Student: The target is the S1 motif domain-containing protein from Odoribacter: MKGFEICINDAAPIVAMTDSLVTLIISVGYADGDDMHIGGMDSKSNHLIWMNKKMSLGDKIKVRVREIDIASPLHMRYPSDREEMKKEYYKLKKKLEEEGKL

The starting nanobody, numbered sequentially along its chain, is: DVQLQESGGGSVQAGGSLTLSCTASGLVFSIWSAGWYRQAPGKERELIATIVLLSITKYKDSVQGRFIITRDNTGDNTKSTVTLQMNRLKPEDTAVYYCNTWDYKKYVHTWGQGTRVTVSS

Predicted structure:
């Protein structure tokens, strides 16, 4: 699927891809707006965040749109429904307990 | 706390139109998306329309082509008004409609109080 490959100051790339929409937002000018957001939404309307970063003078950002098979690990995932989030938490907890993992 | 003010609900005959409105106040730049949910009696709340930023829209199939979501920022970006134009309404569109916003910096959803829409056959 199409997504973003993003390199900040020659660091290892962040690869953002989902089955619905990814956005890159870079802003300057407000005290709370000097930042970069790499995020999106999946087809289940979960909100996805790979990065929120404060921008500094001299920051260099390289962006490429490309085909991506596997996205970088998410920083955060928020379901659109609190009850769905609760169900997924308990489902994962139960599975780990059954496998003897903490 | 951010509050959402919803308006525009009411009763209408099948085939009619209604416009719902939802206004958020404050610093609206970090509102990444807004959406309209609805909940019919005895059913789960469902997302029916989403707008990302100011213009990127997605609709549930049941409302595609009948409903139009828009968003405008006003007041030097201190207010954001999200509108749902509902056309060719059907009795199955009868529900309480809720506005929702997602703030990508605060990691929070904000919900409206709900507005009732009744569509008579």
């Amino acid at each position: 699927m199409k997504g973003f490959e993003i390199c900040i100051n020659d660091a290892a790339p962040i690869v953002a891809m989902t089955d619905s929409l990814v956005t890159l937002i870079i802003s300057v000018g407000y005290a709370d707006g000097d930042d970069m957001h790499i995020g999106g939404m999946d087809s289940k309307s979960n909100h996805l965040i790979w990065m929120n970063k404060k921008m500094s003078l001299g920051d260099k950002i390289k962006v490429r749109v490309r085909e991506i098979d596997i996205a970088s690990p998410l920083h955060m995932r928020y379901p659109s429904d609190r009850e769905e989030m609760k169900k997924e938490y308990y489902k994962l907890k139960k599975k780990l307990e059954e496998e003897g993992k903490l | 706390d951010v509050q959402l003010q919803e308006s525009g609900g009411g009763s209408v005959q099948a085939g009619g139109s209604l416009t719902l409105s939802c206004t958020a106040s404050g610093l609206v730049f970090s509102i990444w998306s807004a959406g309209w949910y609805r909940q019919a009696p005895g059913k789960e709340r469902e997302l029916i329309a989403t707008i990302v930023l100011l213009s990127i829209t997605k609709y549930k199939d049941s409302v595609q082509g009948r409903f139009i979501i828009t968003r405008d920022n006003t007041g030097d970006n201190t207010k954001s008004t999200v509108t749902l134009q509902m056309n060719r309404l059907k009795p199955e569109d009868t529900a309480v409609y809720y506005c929702n916003t997602w703030d990508y910096k605060k990691y929070v959803h904000t919900w409206g109080q709900g507005t009732r829409v009744t569509v008579s056959s």

Tutor: Every structure and outcome here is computed, and none has been confirmed by experiment.

Student: What does Leu27→Phe do in the binder's CDR1?

Tutor: Predicted binding is essentially unchanged. Leucine only grazes the target's Asp32, and phenylalanine only grazes its Tyr30 and Ala31, so the larger ring seems to find little to grip. The starting design remains our template, the best so far.

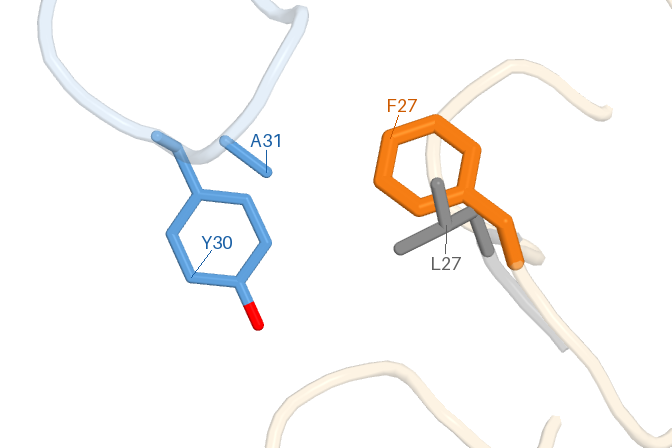
Leu27→Phe near target Tyr30 and Ala31, with the old side chain gray, the new one orange and target residues blue. Dashes in these pictures mark polar contacts in a single prediction; the text counts only contacts that most of the models share.

Student: And Trp102→Leu + Tyr104→Leu, in CDR3?

Tutor: The modelled interface deteriorates. In the template, Trp102 rests against the target's His47 and Tyr78, while Tyr104 lies on its His37 and makes a backbone hydrogen bond to its Asn52. This candidate has no reliable placement. Leucines may be too small to replace those rings, though either substitution could be responsible.

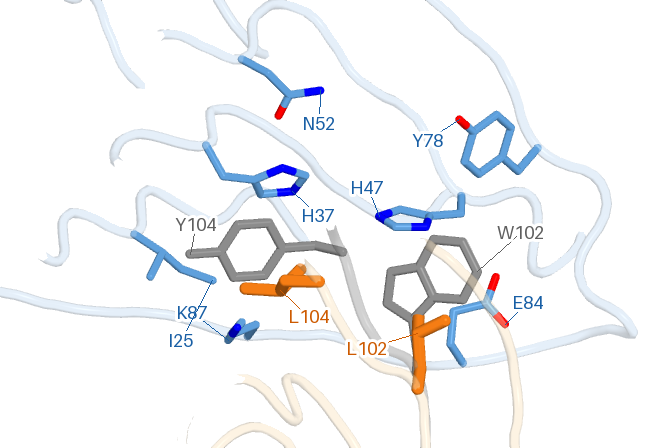
Trp102→Leu + Tyr104→Leu, with target residues including His37, His47, Asn52 and Tyr78.

Student: What about Tyr107→Phe, in the same loop?

Tutor: It makes little difference to predicted binding. The ring keeps the target's Ile49 and Met76 but loses contact with Tyr78 and, lacking a hydroxyl, the hydrogen bond to Asn52. This template seems to tolerate that, but with no gain, tyrosine stays.

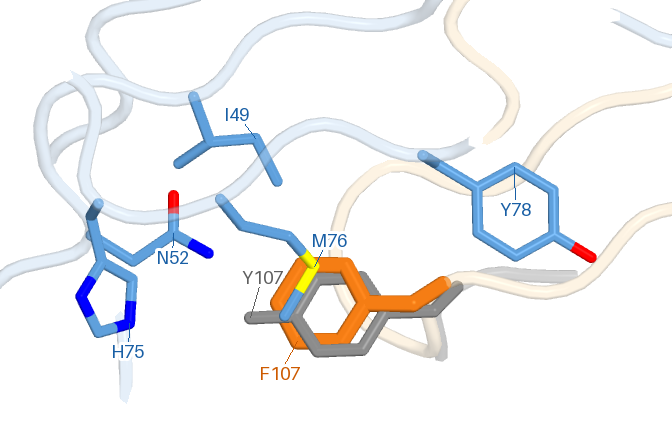
Tyr107→Phe among target Ile49, Asn52, His75, Met76 and Tyr78.

Student: How does Tyr104→Arg fare?

Tutor: Predicted binding is stronger. Arginine preserves the contact with target His37 and the backbone bond to Asn52, then adds packing against Ile25 and a salt bridge to Asp35. A long side chain with a positive tip plausibly suits this mix of nonpolar and acidic neighbors. The binder's Ser33 also gains a hydrogen bond to target His47. This becomes the template.

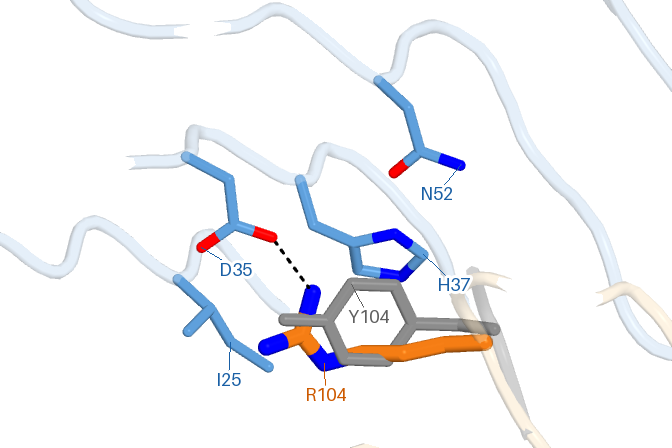
Tyr104→Arg beside target Ile25, Asp35, His37 and Asn52.

Student: Suppose that position then gets Arg104→Phe.

Tutor: That gives a poorer predicted binder, without a dependable pose. Phenylalanine cannot form the salt bridge to target Asp35, which may be what it costs. Arginine stays.

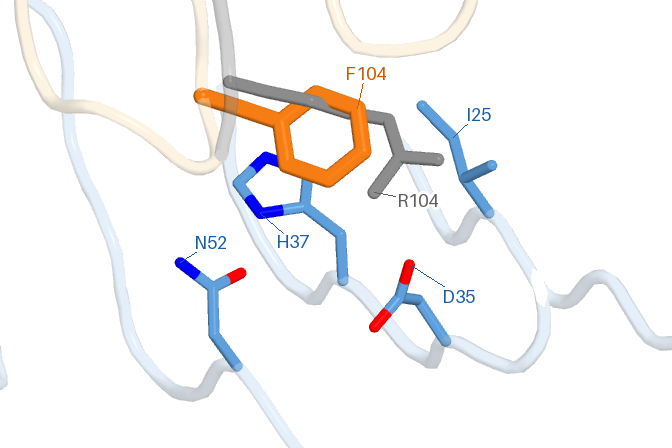
Arg104→Phe with target Ile25, Asp35, His37 and Asn52.

Student: What happens with Leu53→Pro + Arg104→Leu?

Tutor: The modelled interaction gets much weaker, and the binder's placement is uncertain. Leu53, in CDR2, only brushes target Ile25, but proline could distort its loop, while leucine at 104 gives up the charge that pairs with Asp35. Their effects cannot be separated here.

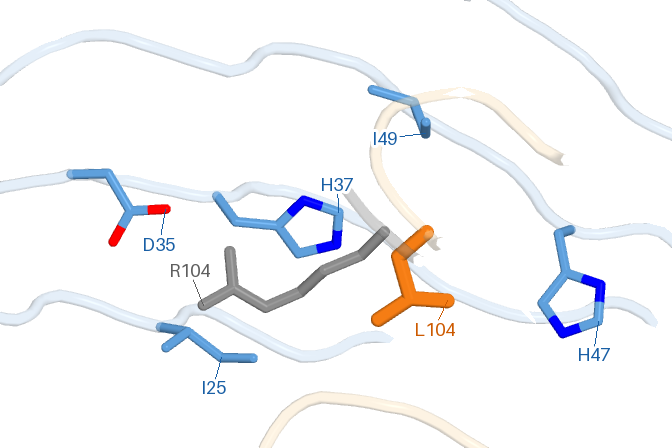
Arg104→Leu, laid onto the template's pose, near target Ile25, Asp35 and His37.

Student: And Lys105→Tyr + Tyr107→Ser, both in CDR3?

Tutor: Predicted binding is far weaker. The template's Lys105 hydrogen-bonds to the backbone of target Asp32, and its Tyr107 covers Ile49, Met76 and Tyr78 while bonding to Asn52. No convincing pose emerges for the pair. Losing a positive charge beside an acidic loop could hurt, as could stripping the ring from a hydrophobic patch.

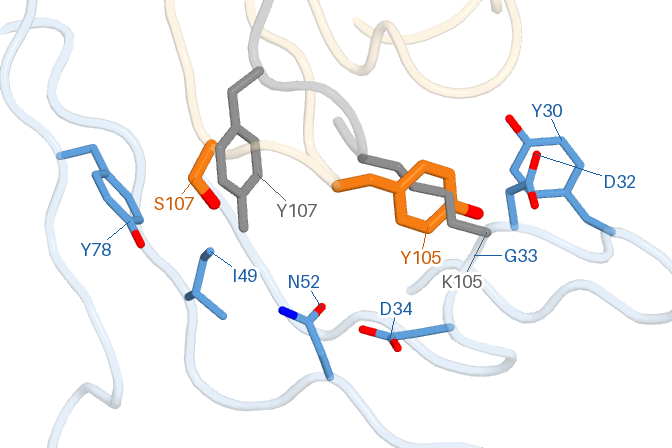
Lys105→Tyr + Tyr107→Ser, with target residues including Asp32, Ile49, Asn52 and Tyr78.

Student: What comes of Trp32→Tyr + Ile56→Phe?

Tutor: The modelled interface improves. In CDR1, Tyr32 retains tryptophan's hydrogen bond to target Thr23 and its packing on Thr23, Gly40 and His47, trading Leu21 and Met41 for Ile25. In CDR2, Phe56 sits on target Leu21, as isoleucine did.

Three other binder residues gain contacts: Val52 with Met41, Leu53 with Ile25 and Lys58 with Ser43. Perhaps CDR2 settles closer, but neither substitution can take the credit alone. Both enter the template.

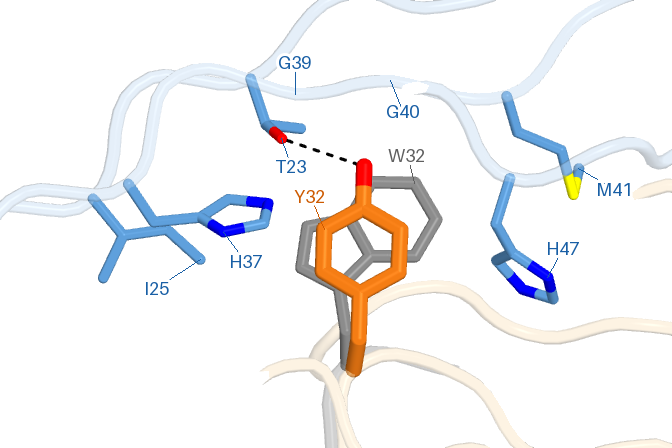
Trp32→Tyr among target residues including Thr23, Ile25, Gly40 and His47.

Student: How about Tyr32→Glu + Arg104→Phe?

Tutor: This is a much poorer predicted binder, with no trustworthy pose. Glutamate puts a charge where a ring lay across the target's strands, and phenylalanine removes the partner for target Asp35. Arg104→Phe was already unfavorable alone, so glutamate's share is unclear.

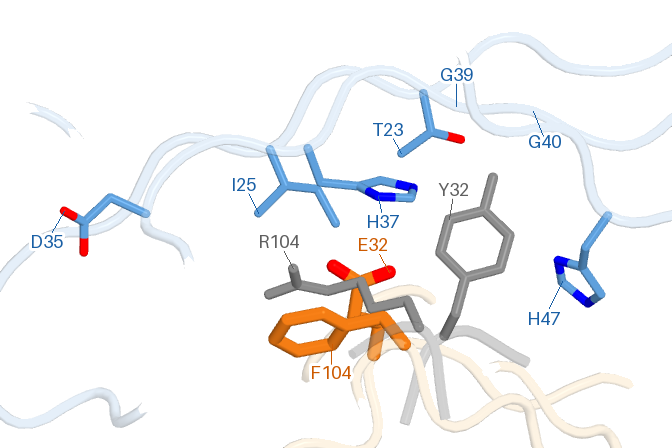
Tyr32→Glu + Arg104→Phe, with target residues including Thr23, Ile25, Asp35 and His37.

Student: Does Leu53→Met change anything?

Tutor: The modelled interaction holds about level. Both side chains lean on target Ile25, suggesting that either nonpolar shape will serve. The template keeps leucine.

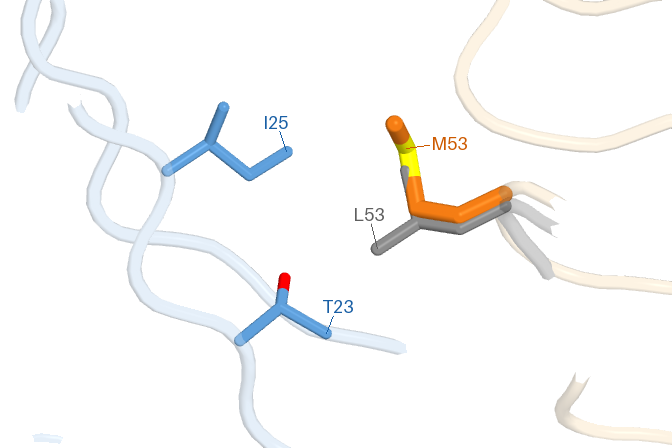
Leu53→Met beside target Thr23 and Ile25.

Student: What is the effect of Trp102→Asp?

Tutor: The modelled interface deteriorates sharply. In this template, tryptophan spans the target's His47, Ile49 and Tyr78, whereas the aspartate candidate cannot be placed reliably. A short, charged side chain is probably ill suited to that aromatic and nonpolar surface. Since the substitution stands alone, it shows that this position matters in the predictions.

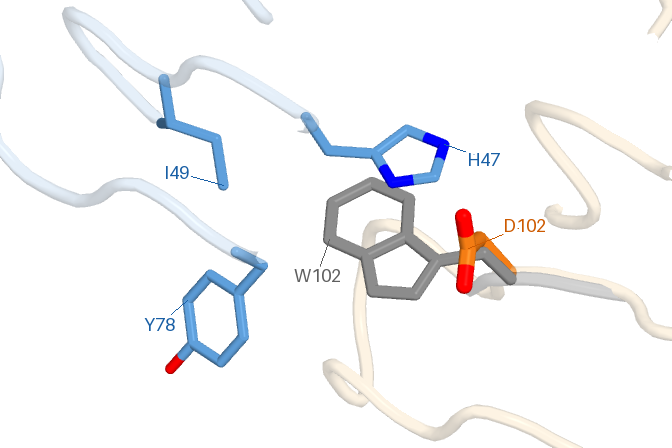
Trp102→Asp, laid onto the template's pose, against target His47, Ile49 and Tyr78.

Student: And Ser30→Arg, in CDR1?

Tutor: The modelled interaction gets stronger. Serine has no consistent partner, but arginine reaches the target's Asp32, lying against it and forming a salt bridge. The binder's Leu27 now meets Asp32 too, and its Phe29 leaves target Ser27 for Tyr30, adding a backbone hydrogen bond there.

Binder Leu53 and Lys58 lose their contacts with Ile25 and Ser43, but the hold on the target's acidic loop apparently outweighs that. Arg30 joins the template.

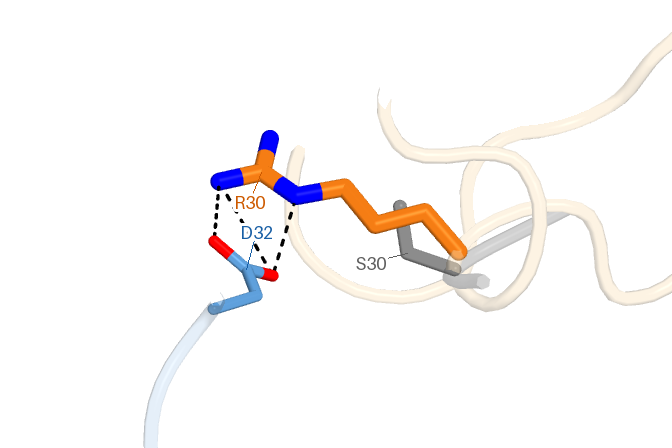
Ser30→Arg beside target Asp32.

Student: What does Tyr107→Phe do on this template?

Tutor: Here predicted binding is weaker. The ring still touches target Ile49, Met76 and Tyr78, but the hydrogen bond to Asn52 is gone, and binder Leu27 slips off Asp32. Losing the same hydroxyl was tolerated earlier, so its value seems to depend on the rest of the interface. Tyrosine is retained.

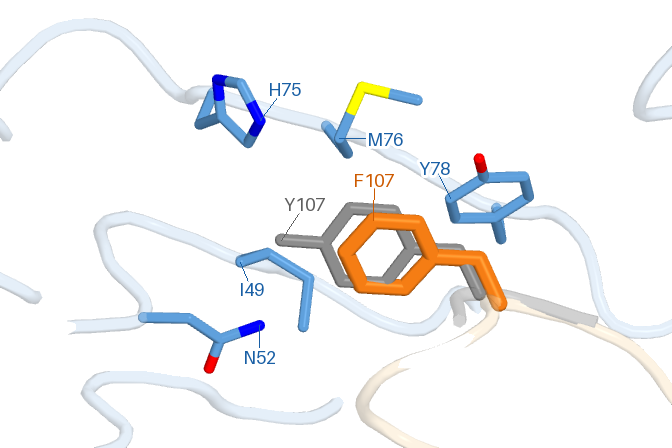
Tyr107→Phe with target Ile49, Asn52, His75, Met76 and Tyr78.

Student: And Arg104→Phe, with Arg30 in place?

Tutor: The candidate is a poorer predicted binder. This time there is a pose to read: phenylalanine keeps the packing on target Ile25 and His37 and the backbone bond to Asn52, but lacks the Asp35 salt bridge.

Binder Lys105 shifts its packing from Asp32 to Asp35, Leu27 leaves Asp32, and Phe29 loses its bond to Tyr30. This supports the inference that arginine's charge contributes something packing cannot replace, so it stays.

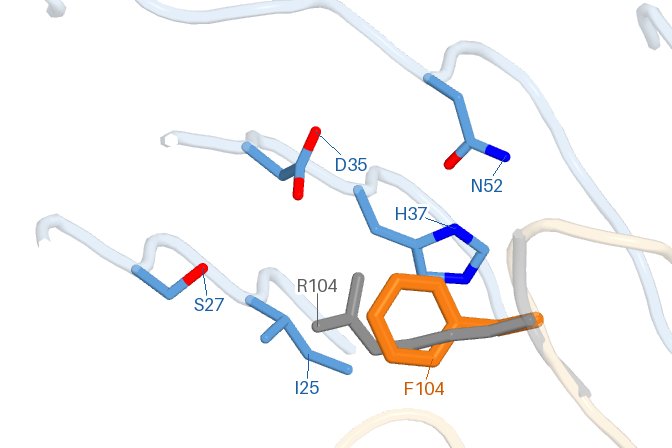
Arg104→Phe among target Ile25, Ser27, Asp35, His37 and Asn52.

Student: How does His109→Asp, in CDR3, turn out?

Tutor: The modelled interface improves. Histidine touches target Ser80 and bonds to its backbone; aspartate instead contacts Tyr78 and hydrogen-bonds to it. A carboxylate is a good acceptor for a tyrosine hydroxyl, which may help.

However, the binder's Arg45 loses a salt bridge to target Asp81, and its Glu44 comes near the like-charged Glu83, so the contacts don't fully explain the gain. Asp109 is carried forward.

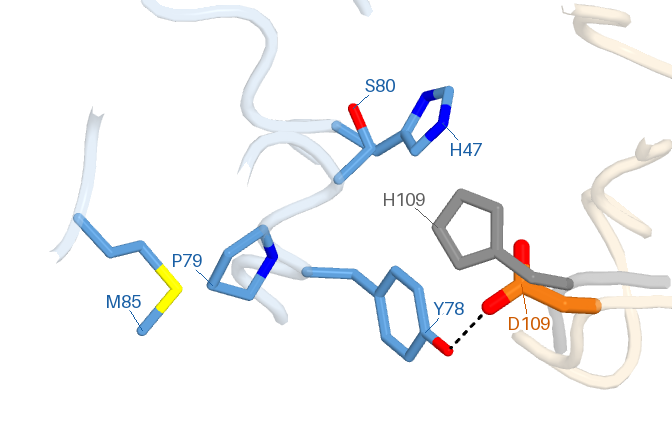
His109→Asp near target residues including His47, Tyr78 and Ser80.

Student: What about Phe56→Tyr?

Tutor: Predicted binding is about the same. Either ring rests on target Leu21, and the hydroxyl finds no evident partner. Phenylalanine remains.

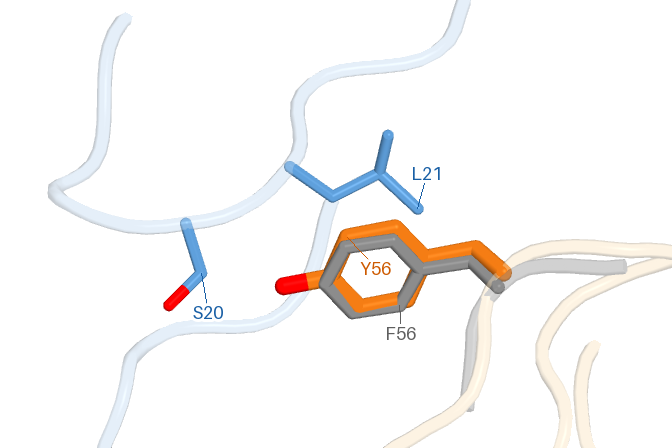
Phe56→Tyr beside target Ser20 and Leu21.

Student: Which design comes out best overall?

Tutor: The template carrying Ser30→Arg + Trp32→Tyr + Ile56→Phe + Tyr104→Arg + His109→Asp. It is a far better predicted binder than the start, with a confidently modelled interface: DVQLQESGGGSVQAGGSLTLSCTASGLVFRIYSAGWYRQAPGKERELIATIVLLSFTKYKDSVQGRFIITRDNTGDNTKSTVTLQMNRLKPEDTAVYYCNTWDRKKYVDTWGQGTRVTVSS

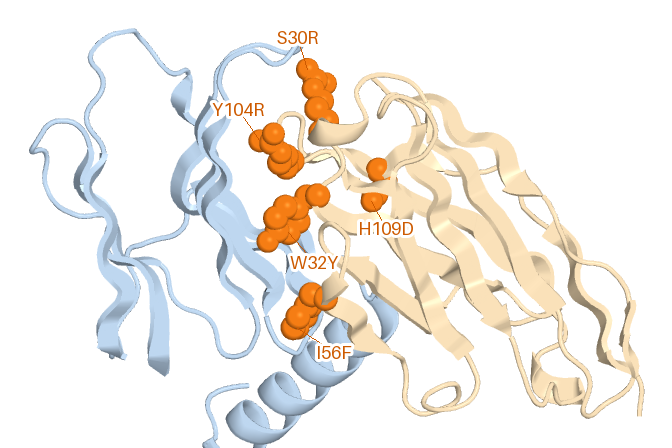
The whole final complex, with the target pale blue, the binder pale orange and side chains that differ from the start as orange spheres.

Student: So what does this target want from a binder?

Tutor: The predictions favor positive charge facing its acidic residues: binder Arg104 at Asp35, and Arg30 and Lys105 at Asp32. They also favor rings across its strands, with binder Trp102 on His47, Ile49 and Tyr78, Tyr107 on Ile49 and Met76, and Tyr32 on Thr23, Ile25 and Gly40. Hydrogen bonds complete the fit, from Tyr32 to target Thr23, Tyr107 to Asn52 and Asp109 to Tyr78.

In CDR2, nonpolar side chains cover target Leu21, Ile25 and Met41, with some latitude: leucine or methionine at 53, phenylalanine or tyrosine at 56.

The predictions argue against an uncharged residue at 104, aspartate at 102 and, in the improved interface, removing the hydroxyl at 107. Glutamate at 32, proline at 53, leucine at 102, tyrosine at 105 and serine at 107 are also suspect, though each appears only in an unfavorable pair.